Q: What surface of the target does the binder cover?

A: A patch of loops and strand segments, mostly toward the C-terminal end of a Lachnospiraceae dihydrofolate reductase, with a mix of aromatic, aliphatic and charged side chains. The binder is a 63-residue helical miniprotein. All structures and effects on binding here are computed, not measured.

Q: These are the starting sequences.

Target: MNQCHHKLHSNWVFKIMVAAIVAVDFNWGIGYNGNLLADIPEDKKYFREMTKDSIVIMGRKTWDSLPIKPLPNRTNYIISRNSFPVGRDSHIITLEEAIQIIKSTTKEEKVFIIGGGEIYKLLLPYCDTVYATKIYSRYTADTFFTNLDKLRNEWKITEVMEMDDETYSLYDYPIYQFVTYKRRN

Binder: MTEKEEKLVKKLIMLAKSMMKFEGVPEEEALSFVYELLLKRLPEETARRIFSRMLEKMKEEEK

The two are predicted to dock like this:
């Protein structure tokens, strides 16, 4: 209910302590056969910039799909009940341990949930922010993110950033927006 | 209208609908944004044709 805080401090964007970051198509699909739905270089750049110097939490299938692992300059947590070989800066944890990491996060730490679909579903209740890359196309998908546009009493859009329109063909390139959702209080 | 142009029209309709329905942008402002995007990236004649087709398809999709 409270009135939104006026914009103090010259356009400071307040930091998100626990967020999901995800690319979705028009139907909130996120993947098909273990792969992302689209290859968008600017989305990869956005992901890197948003998550650098942070904690990232992911499921085993997402870890297996990474072309470079661990994600550099980030602390990587992989939720799995099974141990398997991982490198430095990578830690296999249980779901319960992931929840404890999230609950112990301070305002100075950034935690990002980066997938896959089951992990997003299980951990979304602990997120106060979702950074959604909304792709205006329909792809074949078998994995989905919760449709936040159907939960407007719980989630509001607080920022929309447009795609870079100088580096690609409108015909051959996805049309998308970077949309920030925040949980209503 | 080419296949590429029809695909672009579909993407632009999805964008405009999201702007209107979920971002709270009035229809005329959403459509103006799309038209300006087209003018910025395409020859004017092509942008007008694609935009006209977009408007036509949006009317066809009304219930």
């Amino acid at each position: 209910m409270n009135q939104c805080h006026h914009k103090l401090h010259s356009n400071w964007v307040f930091k998100i302590m626990v967020a999901a970051i995800v690319a979705v198509d028009f139907n909130w699909g996120i993947g098909y056969n273990g792969n992302l739905l689209a290859d968008i270089p600017e989305d990869k750049k956005y992901f890197r910039e948003m998550t650098k110097d942070s904690i990232v939490i992911m499921g085993r299938k997402t870890w297996d799909s990474l072309p470079i692992k661990p994600l550099p300059n980030r602390t990587n947590y992989i939720i799995s009940r099974n141990s398997f070989p991982v490198g430095r800066d990578s830690h296999i944890i249980t779901l319960e341990e992931a929840i404890q990491i999230i609950k112990s996060t301070t305002k100075e730490e950034k935690v990002f949930i980066i997938g896959g679909g089951e992990i997003y579903k299980l951990l979304l209740p602990y997120c106060d922010t979702v950074y959604a890359t909304k792709i205006y196309s329909r792809y074949t998908a078998d994995t989905f993110f919760t449709n936040l546009d159907k939960l407007r009493n719980e989630w509001k859009i607080t920022e929309v950033m447009e795609m870079d329109d100088e580096t690609y063909s409108l015909y051959d390139y996805p049309i998308y927006q970077f949309v920030t959702y925040k949980r209503r209080n | 209208m080419t296949e590429k142009e029809e695909k672009l029209v579909k993407k632009l309709i999805m964008l405009a609908k999201s702007m209107m329905k979920f971002e709270g942008v009035p229809e005329e402002e959403a459509l103006s944004f799309v038209y300006e995007l087209l003018l910025k990236r395409l020859p004017e004649e092509t942008a007008r044709r694609i935009f006209s087709r977009m408007l036509e398809k949006m009317k066809e999709e009304e219930k």

Mutations are always in the binder, and each mutant is compared with the current lead, initially this design. Phe33 lies against target Glu162, while Lys40 has no steady partner. What are F33Y and K40N likely to do to binding?

A: Likely diminish it sharply. The mutant has no reliable bound position, and the old contacts don't explain so large an effect.

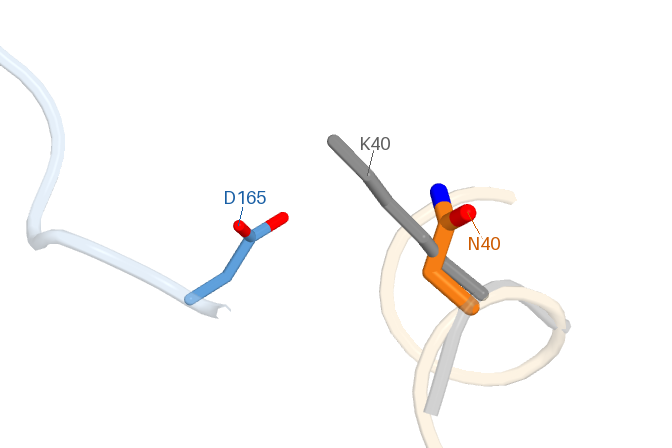
K40N near target Asp165, laid onto the earlier design's pose, with the old side chain gray, the new one orange and target residues blue. These views use one predicted model apiece and draw its polar contacts as dashes; the text counts only contacts that most of the models share.

Q: Phe22, in helix 1, rests against target Asp149, and Phe51, in helix 3, makes no lasting contact. What happens to predicted binding with F22D and F51H?

A: It likely goes up, and this becomes the current lead. Asp22 forms salt bridges with target Lys134 and Arg152, despite the like charge of Asp149 nearby. His51 stays off the interface. This charged patch may prefer a small residue to a greasy ring, though neither mutation is isolated.

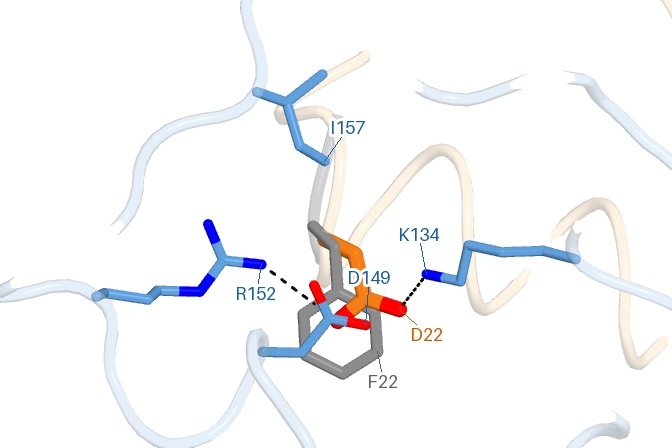
F22D with target Lys134, Asp149, Arg152 and Ile157.

Q: Lys4 meets target Tyr171 and pairs with Asp172, and Leu12 touches target Ile175. What do K4N and L12F do to predicted affinity?

A: They reduce it greatly, leaving no dependable placement. Asparagine lacks lysine's reach, and phenylalanine may crowd helix 1.

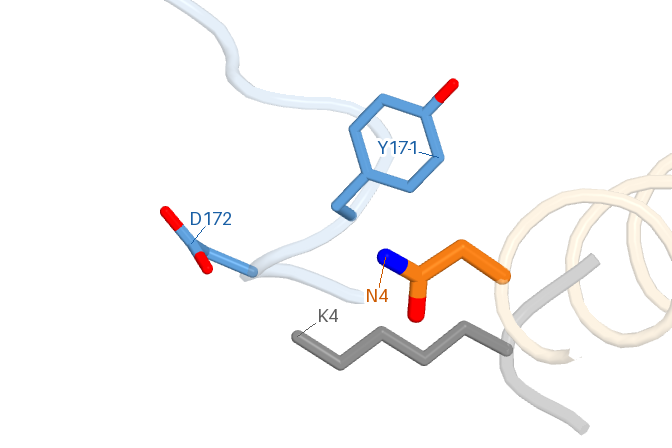
K4N with target Tyr171 and Asp172.

Q: In helix 2, Phe33 meets target Glu162 and Leu37 meets target Leu170. In the model, do F33H and L37R tighten or loosen the complex?

A: They loosen it severely, and no convincing arrangement emerges. Placing arginine's charge against a hydrophobic leucine is a plausible cost.

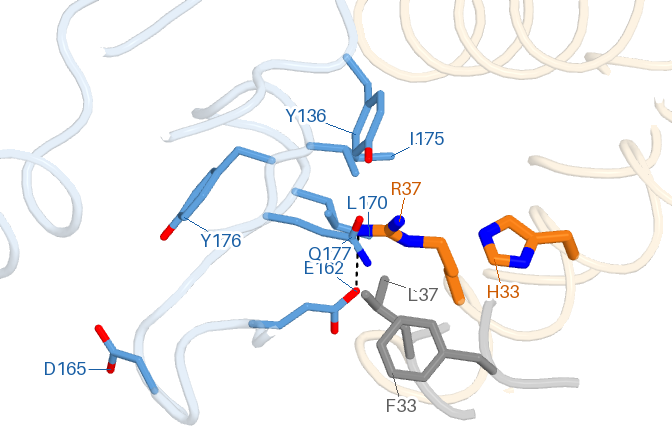
L37R and F33H with target residues including Glu162, Leu170 and Ile175.

Q: Lys21 hydrogen-bonds through its backbone to target Arg152, and Asp22 has its salt bridges. Is the K21R, D22N mutant a stronger predicted binder?

A: No, it should bind about as well, so the lead stays. Arg21 keeps the backbone bond, and Asn22 trades the salt bridges for a hydrogen bond to target Asp149. A negative charge there seems optional.

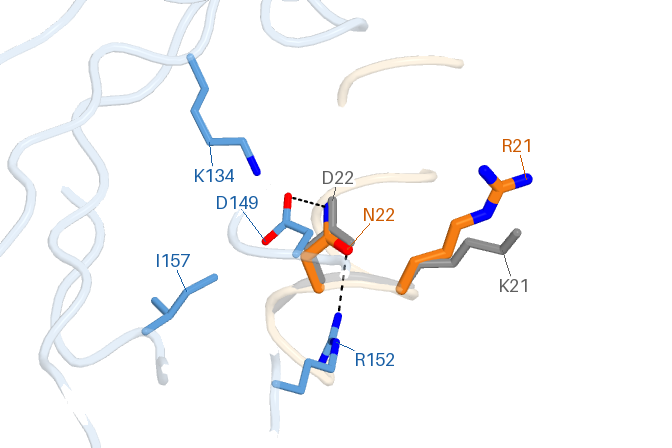
D22N and K21R with target Lys134, Asp149 and Arg152.

Q: Glu23 lies against target Val160 and hydrogen-bonds to Gln177, while Thr46 grazes target Tyr171. True or false: the E23K, T46V mutant is predicted to bind less tightly than the current lead.

A: True, far less tightly. Lys23 bonds to target Tyr136 and Gln177 but brings its charge close to Lys134, and binder Ser18 loses its bond to Tyr136. Val46 stays marginal, so the positive charge is the likelier culprit.

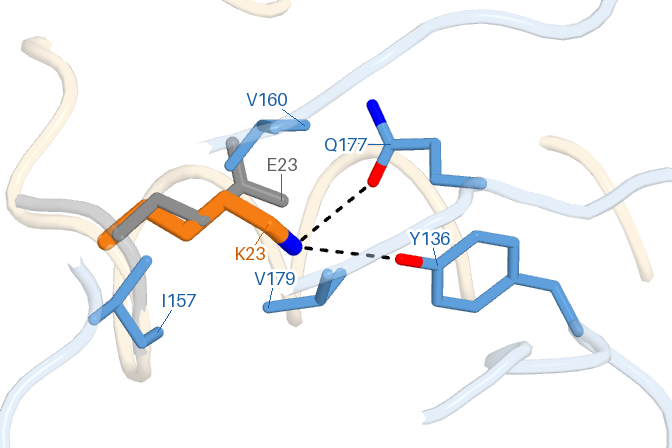
E23K with target Tyr136, Val160 and Gln177.

Q: Glu23 still meets target Val160 and Gln177, and Phe33 target Glu162. What are E23Q and F33R likely to do to binding?

A: Likely enhance it, and both carry forward. Gln23 keeps the same contacts without a charge. Arg33 only brushes Glu162, but may suit that acidic neighbourhood better. The credit can't be divided.

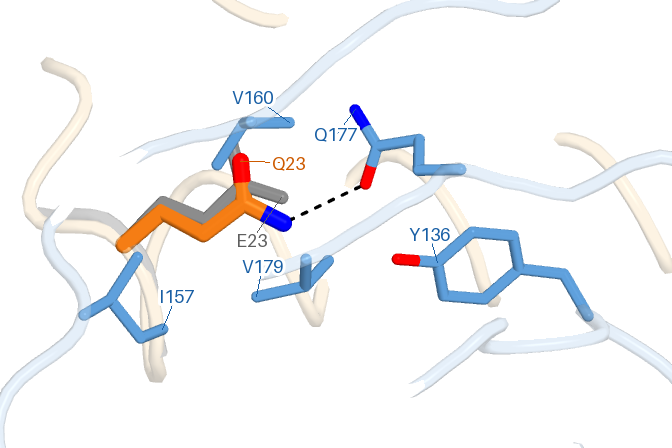
E23Q with target Tyr136, Val160 and Gln177.

Q: Lys4 sits by target Tyr171 and Asp172. Lys11 bonds to the target backbone at Leu170 and Tyr173 and touches Ile175. What happens to predicted binding with K4L and K11W?

A: It likely goes down steeply. The binder docks differently, with Leu4 near target Lys134 and Val160, and Trp11 against Met163 and Tyr168. Losing these polar contacts while adding a bulky ring may disfavor the original arrangement.

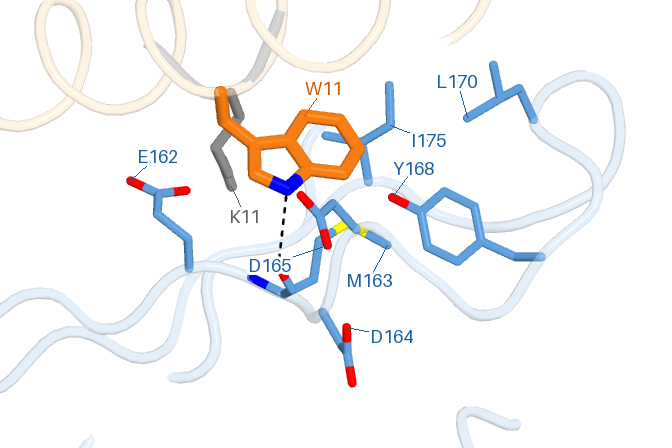
K11W with target Met163, Tyr168 and Leu170, the old binder laid onto the new pose.

Q: Glu5 touches target Tyr171, Leu12 touches Ile175, and Lys21 skims Arg152. What do E5F, L12A and K21V do to predicted affinity?

A: They reduce it. Phe5 and Ala12 hardly reach their partners, although Val21 makes a backbone bond to Arg152. Binder Leu42 also loses target Leu170. Looser packing around that loop may be responsible.

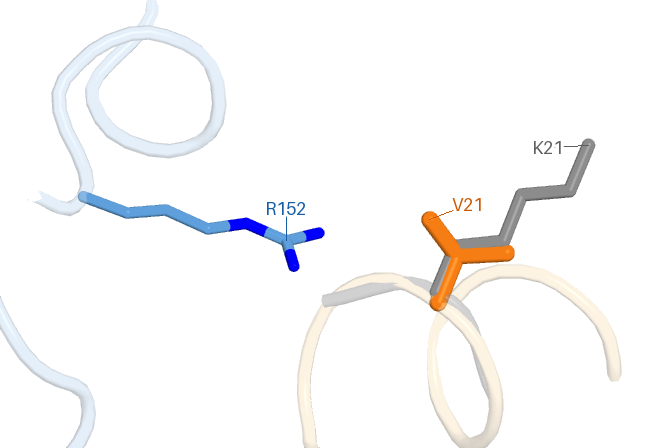
K21V beside target Arg152.

Q: Leu37 grazes target Met163 and Leu170, Lys40 pairs with Asp164, and Leu42 lies against Leu170 and Tyr171. Do L37Y, K40H and L42V tighten or loosen the modelled complex?

A: They loosen it. Tyr37 makes fuller contact, but His40 lacks the salt bridge, and the shorter Val42 loses Tyr171 and scarcely reaches Leu170. Those losses probably outweigh the gain.

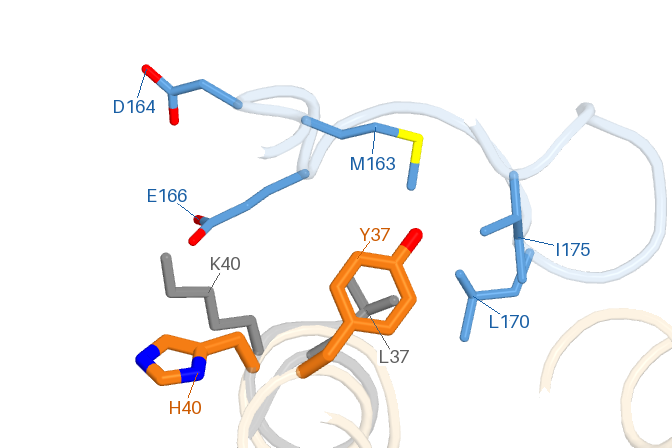
L37Y and K40H with target Met163, Asp164, Glu166 and Leu170.

Q: Leu15 nestles among target Tyr136, Ile175 and Gln177, and Leu37 lightly touches Met163 and Leu170. Is the L15S, L37S mutant a stronger predicted binder?

A: No, it's predicted to be much weaker, with no settled position on the target. Small, polar serines probably leave hydrophobic surface unfilled, especially at the central position 15.

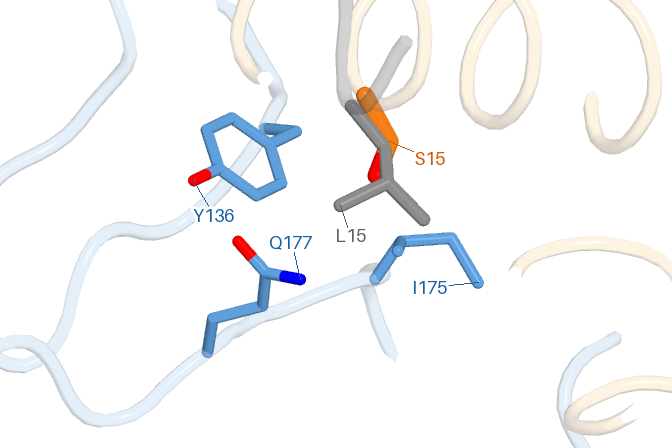
L15S with target Tyr136, Ile175 and Gln177.

Q: Lys4 meets target Tyr171 and Asp172, and Met14 covers target Phe26, Tyr136, Ser137 and Arg138. True or false: the K4M, M14F mutant is predicted to bind less tightly than the current lead.

A: True. Met4 keeps Tyr171 but not the salt bridge. Phe14 has the same neighbours as methionine, though a rigid ring may fit them less well. Either mutation could account for the drop.

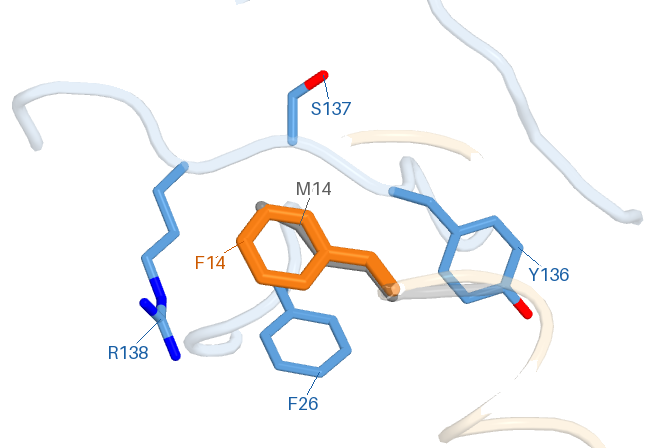
M14F with target Phe26, Tyr136, Ser137 and Arg138.

Q: Lys11 bonds to the target's loop backbone and touches Ile175, Leu38 skims Leu170, and Leu42 meets Leu170 and Tyr171. What are K11N, L38F and L42F likely to do to binding?

A: Likely diminish it. Both phenylalanines contact Leu170, but Asn11 lies against target Tyr136 and Ser137, without backbone bonds or the Ile175 contact. Asparagine may be too short.

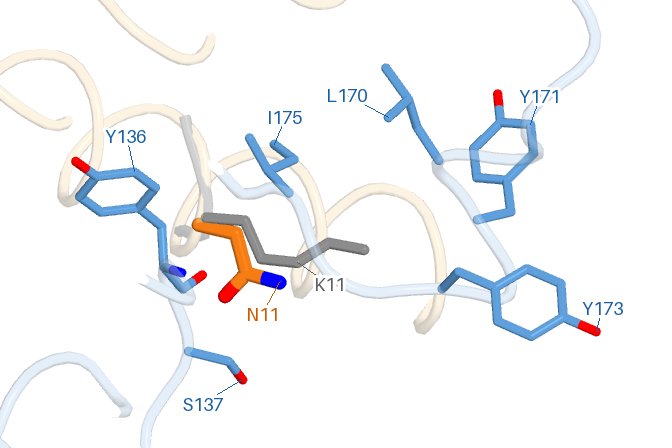
K11N with target Tyr136, Ser137, Leu170, Tyr173 and Ile175.

Q: Arg33 brushes target Glu162. Arg41 bonds to the backbone of target Asp165 and lies along Glu166 and Leu170. What happens to predicted binding with R33E and R41K?

A: It likely goes down. Lys41 still finds backbone partners, at Asp165, Glu166 and Tyr168, whereas Glu33 faces the like charge of Glu162. Repulsion is the simpler explanation.

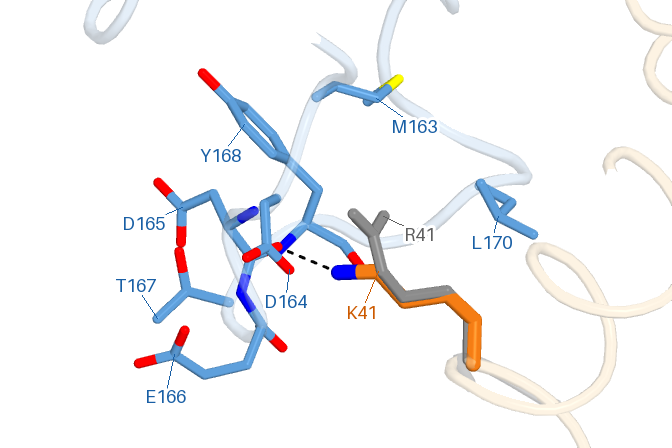
R41K with target Asp165, Glu166, Tyr168 and Leu170.

Q: Leu8 rests on target Leu170 and Tyr171, and Gln23 meets Val160 and Gln177. What do L8E and Q23R do to predicted affinity?

A: They reduce it drastically, with no trustworthy placement. Glutamate would put a charge into a hydrophobic contact, and arginine restores a positive charge at 23. Both could hurt.

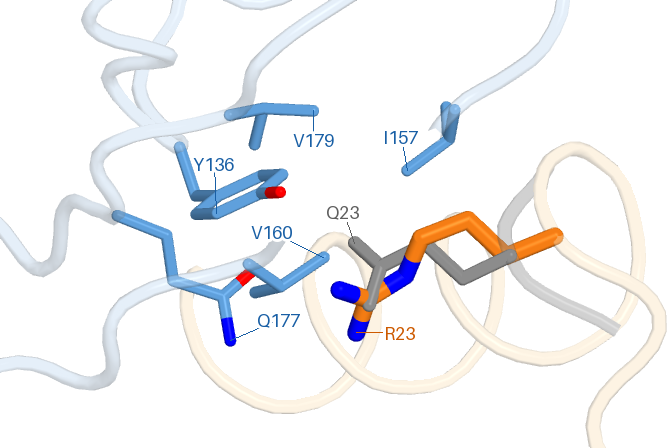
Q23R with target Tyr136, Val160 and Gln177.

Q: Glu5 touches target Tyr171, Asp22 pairs with Lys134 beside Asp149, and Leu38 grazes Leu170. Do E5D, D22A and L38M tighten or loosen the modelled complex?

A: Neither; it is about unchanged, and the lead stays. Asp5 hydrogen-bonds to Tyr171, while Ala22 and Met38 make only faint contact. Unless the effects cancel, the salt bridge at 22 again looks dispensable.

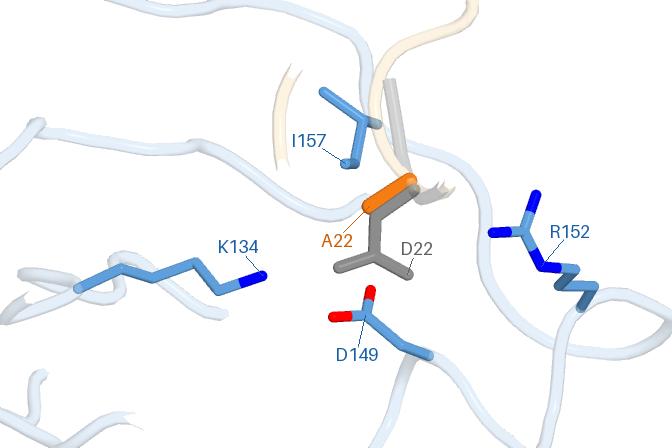
D22A with target Lys134, Asp149, Arg152 and Ile157.

Q: Lys11 bonds to the target backbone at Leu170 and Tyr173, Leu12 touches Ile175, and Met14 covers Phe26 and Tyr136 through Arg138. Is the K11Q, L12T, M14L mutant a stronger predicted binder?

A: Yes, it's predicted to be stronger, and it becomes the current lead. Gln11 lies against target Tyr136, Ser137, Pro174 and Ile175, bonding to the Ile175 backbone. Leu14 keeps methionine's neighbours, and Thr12 hardly touches Ile175. Binder Leu8 gains Ile175 and Arg33 pairs with target Glu162, while Lys4 loses its salt bridge. Glutamine's reach may seat helix 1 better, but no mutation is isolated.

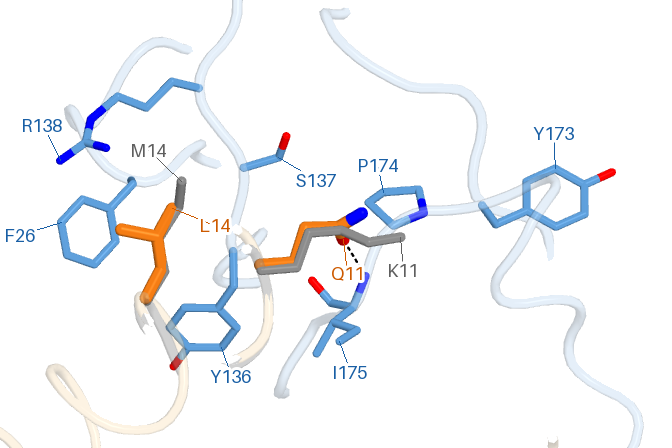
K11Q and M14L with target Phe26, Tyr136, Ser137, Pro174 and Ile175.

Q: Glu5 now just grazes target Tyr171, and Gln23 bonds to Tyr136 and Gln177 beside Val160. True or false: the E5D, Q23R mutant is predicted to bind less tightly than the current lead.

A: True. Asp5 bonds to Tyr171, and Arg23 keeps Gln177 but loses Tyr136. Binder Ser18 also loses its bond to Tyr136, and Leu15 leaves Ile175. Since E5D appeared in a neutral mutant, arginine is the likelier cause.

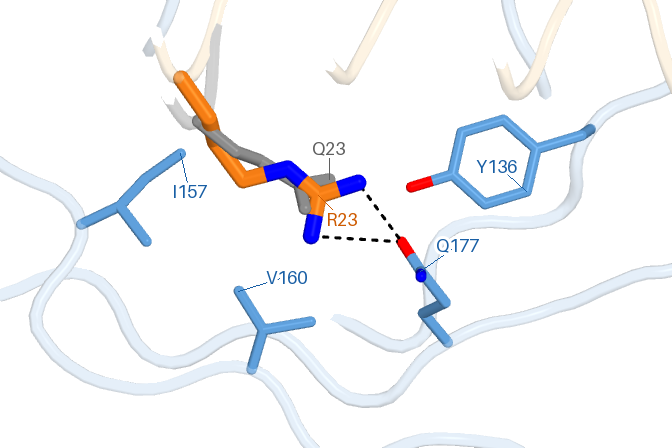
Q23R with target Tyr136, Ile157, Val160 and Gln177.

Q: Which design is best overall?

A: The one carrying K11Q, L12T, M14L, F22D, E23Q, F33R and F51H. Its modelled interface is confident, and its predicted binding is far better than the start's.

Final binder: MTEKEEKLVKQTILLAKSMMKDQGVPEEEALSRVYELLLKRLPEETARRIHSRMLEKMKEEEK

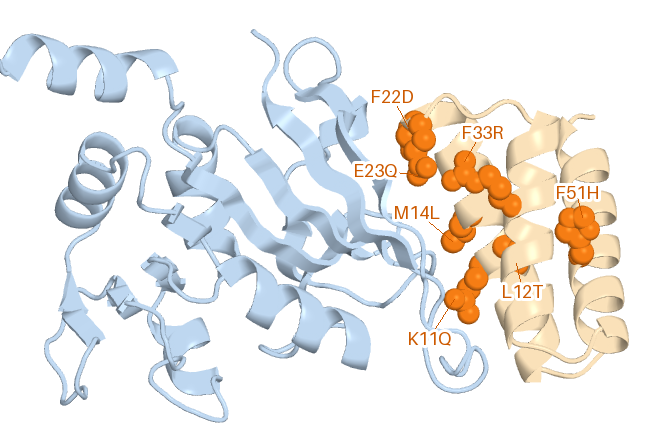
The final complex, with the target pale blue, the binder pale orange and side chains that differ from the start as orange spheres.

Q: What does this target want from a binder?

A: The predictions favor helix 1 presenting leucines at 8, 14 and 15 to the target surface formed by Phe26, Tyr136, Leu170, Tyr171 and Ile175. Around them go neutral hydrogen-bonding residues: Gln11 for the target's Ile175 backbone, Ser18 for Tyr136, and Gln23 for Tyr136 and Gln177. Position 22 accepts Asp, Asn or Ala, and every mutant replacing Lys4 fares worse.

From helix 2 and the following loop, they favor Arg33 and Arg41 facing the acidic stretch from target Glu162 to Glu166, with Leu37 and Leu42 against target Leu170.

They disfavor a positive charge at 23, a negative one at 33, polar or charged replacements for leucines 8, 15 and 37, and aromatic rings at 11, 12 and 14. Because every mutant combines mutations, these preferences for single positions remain inferences.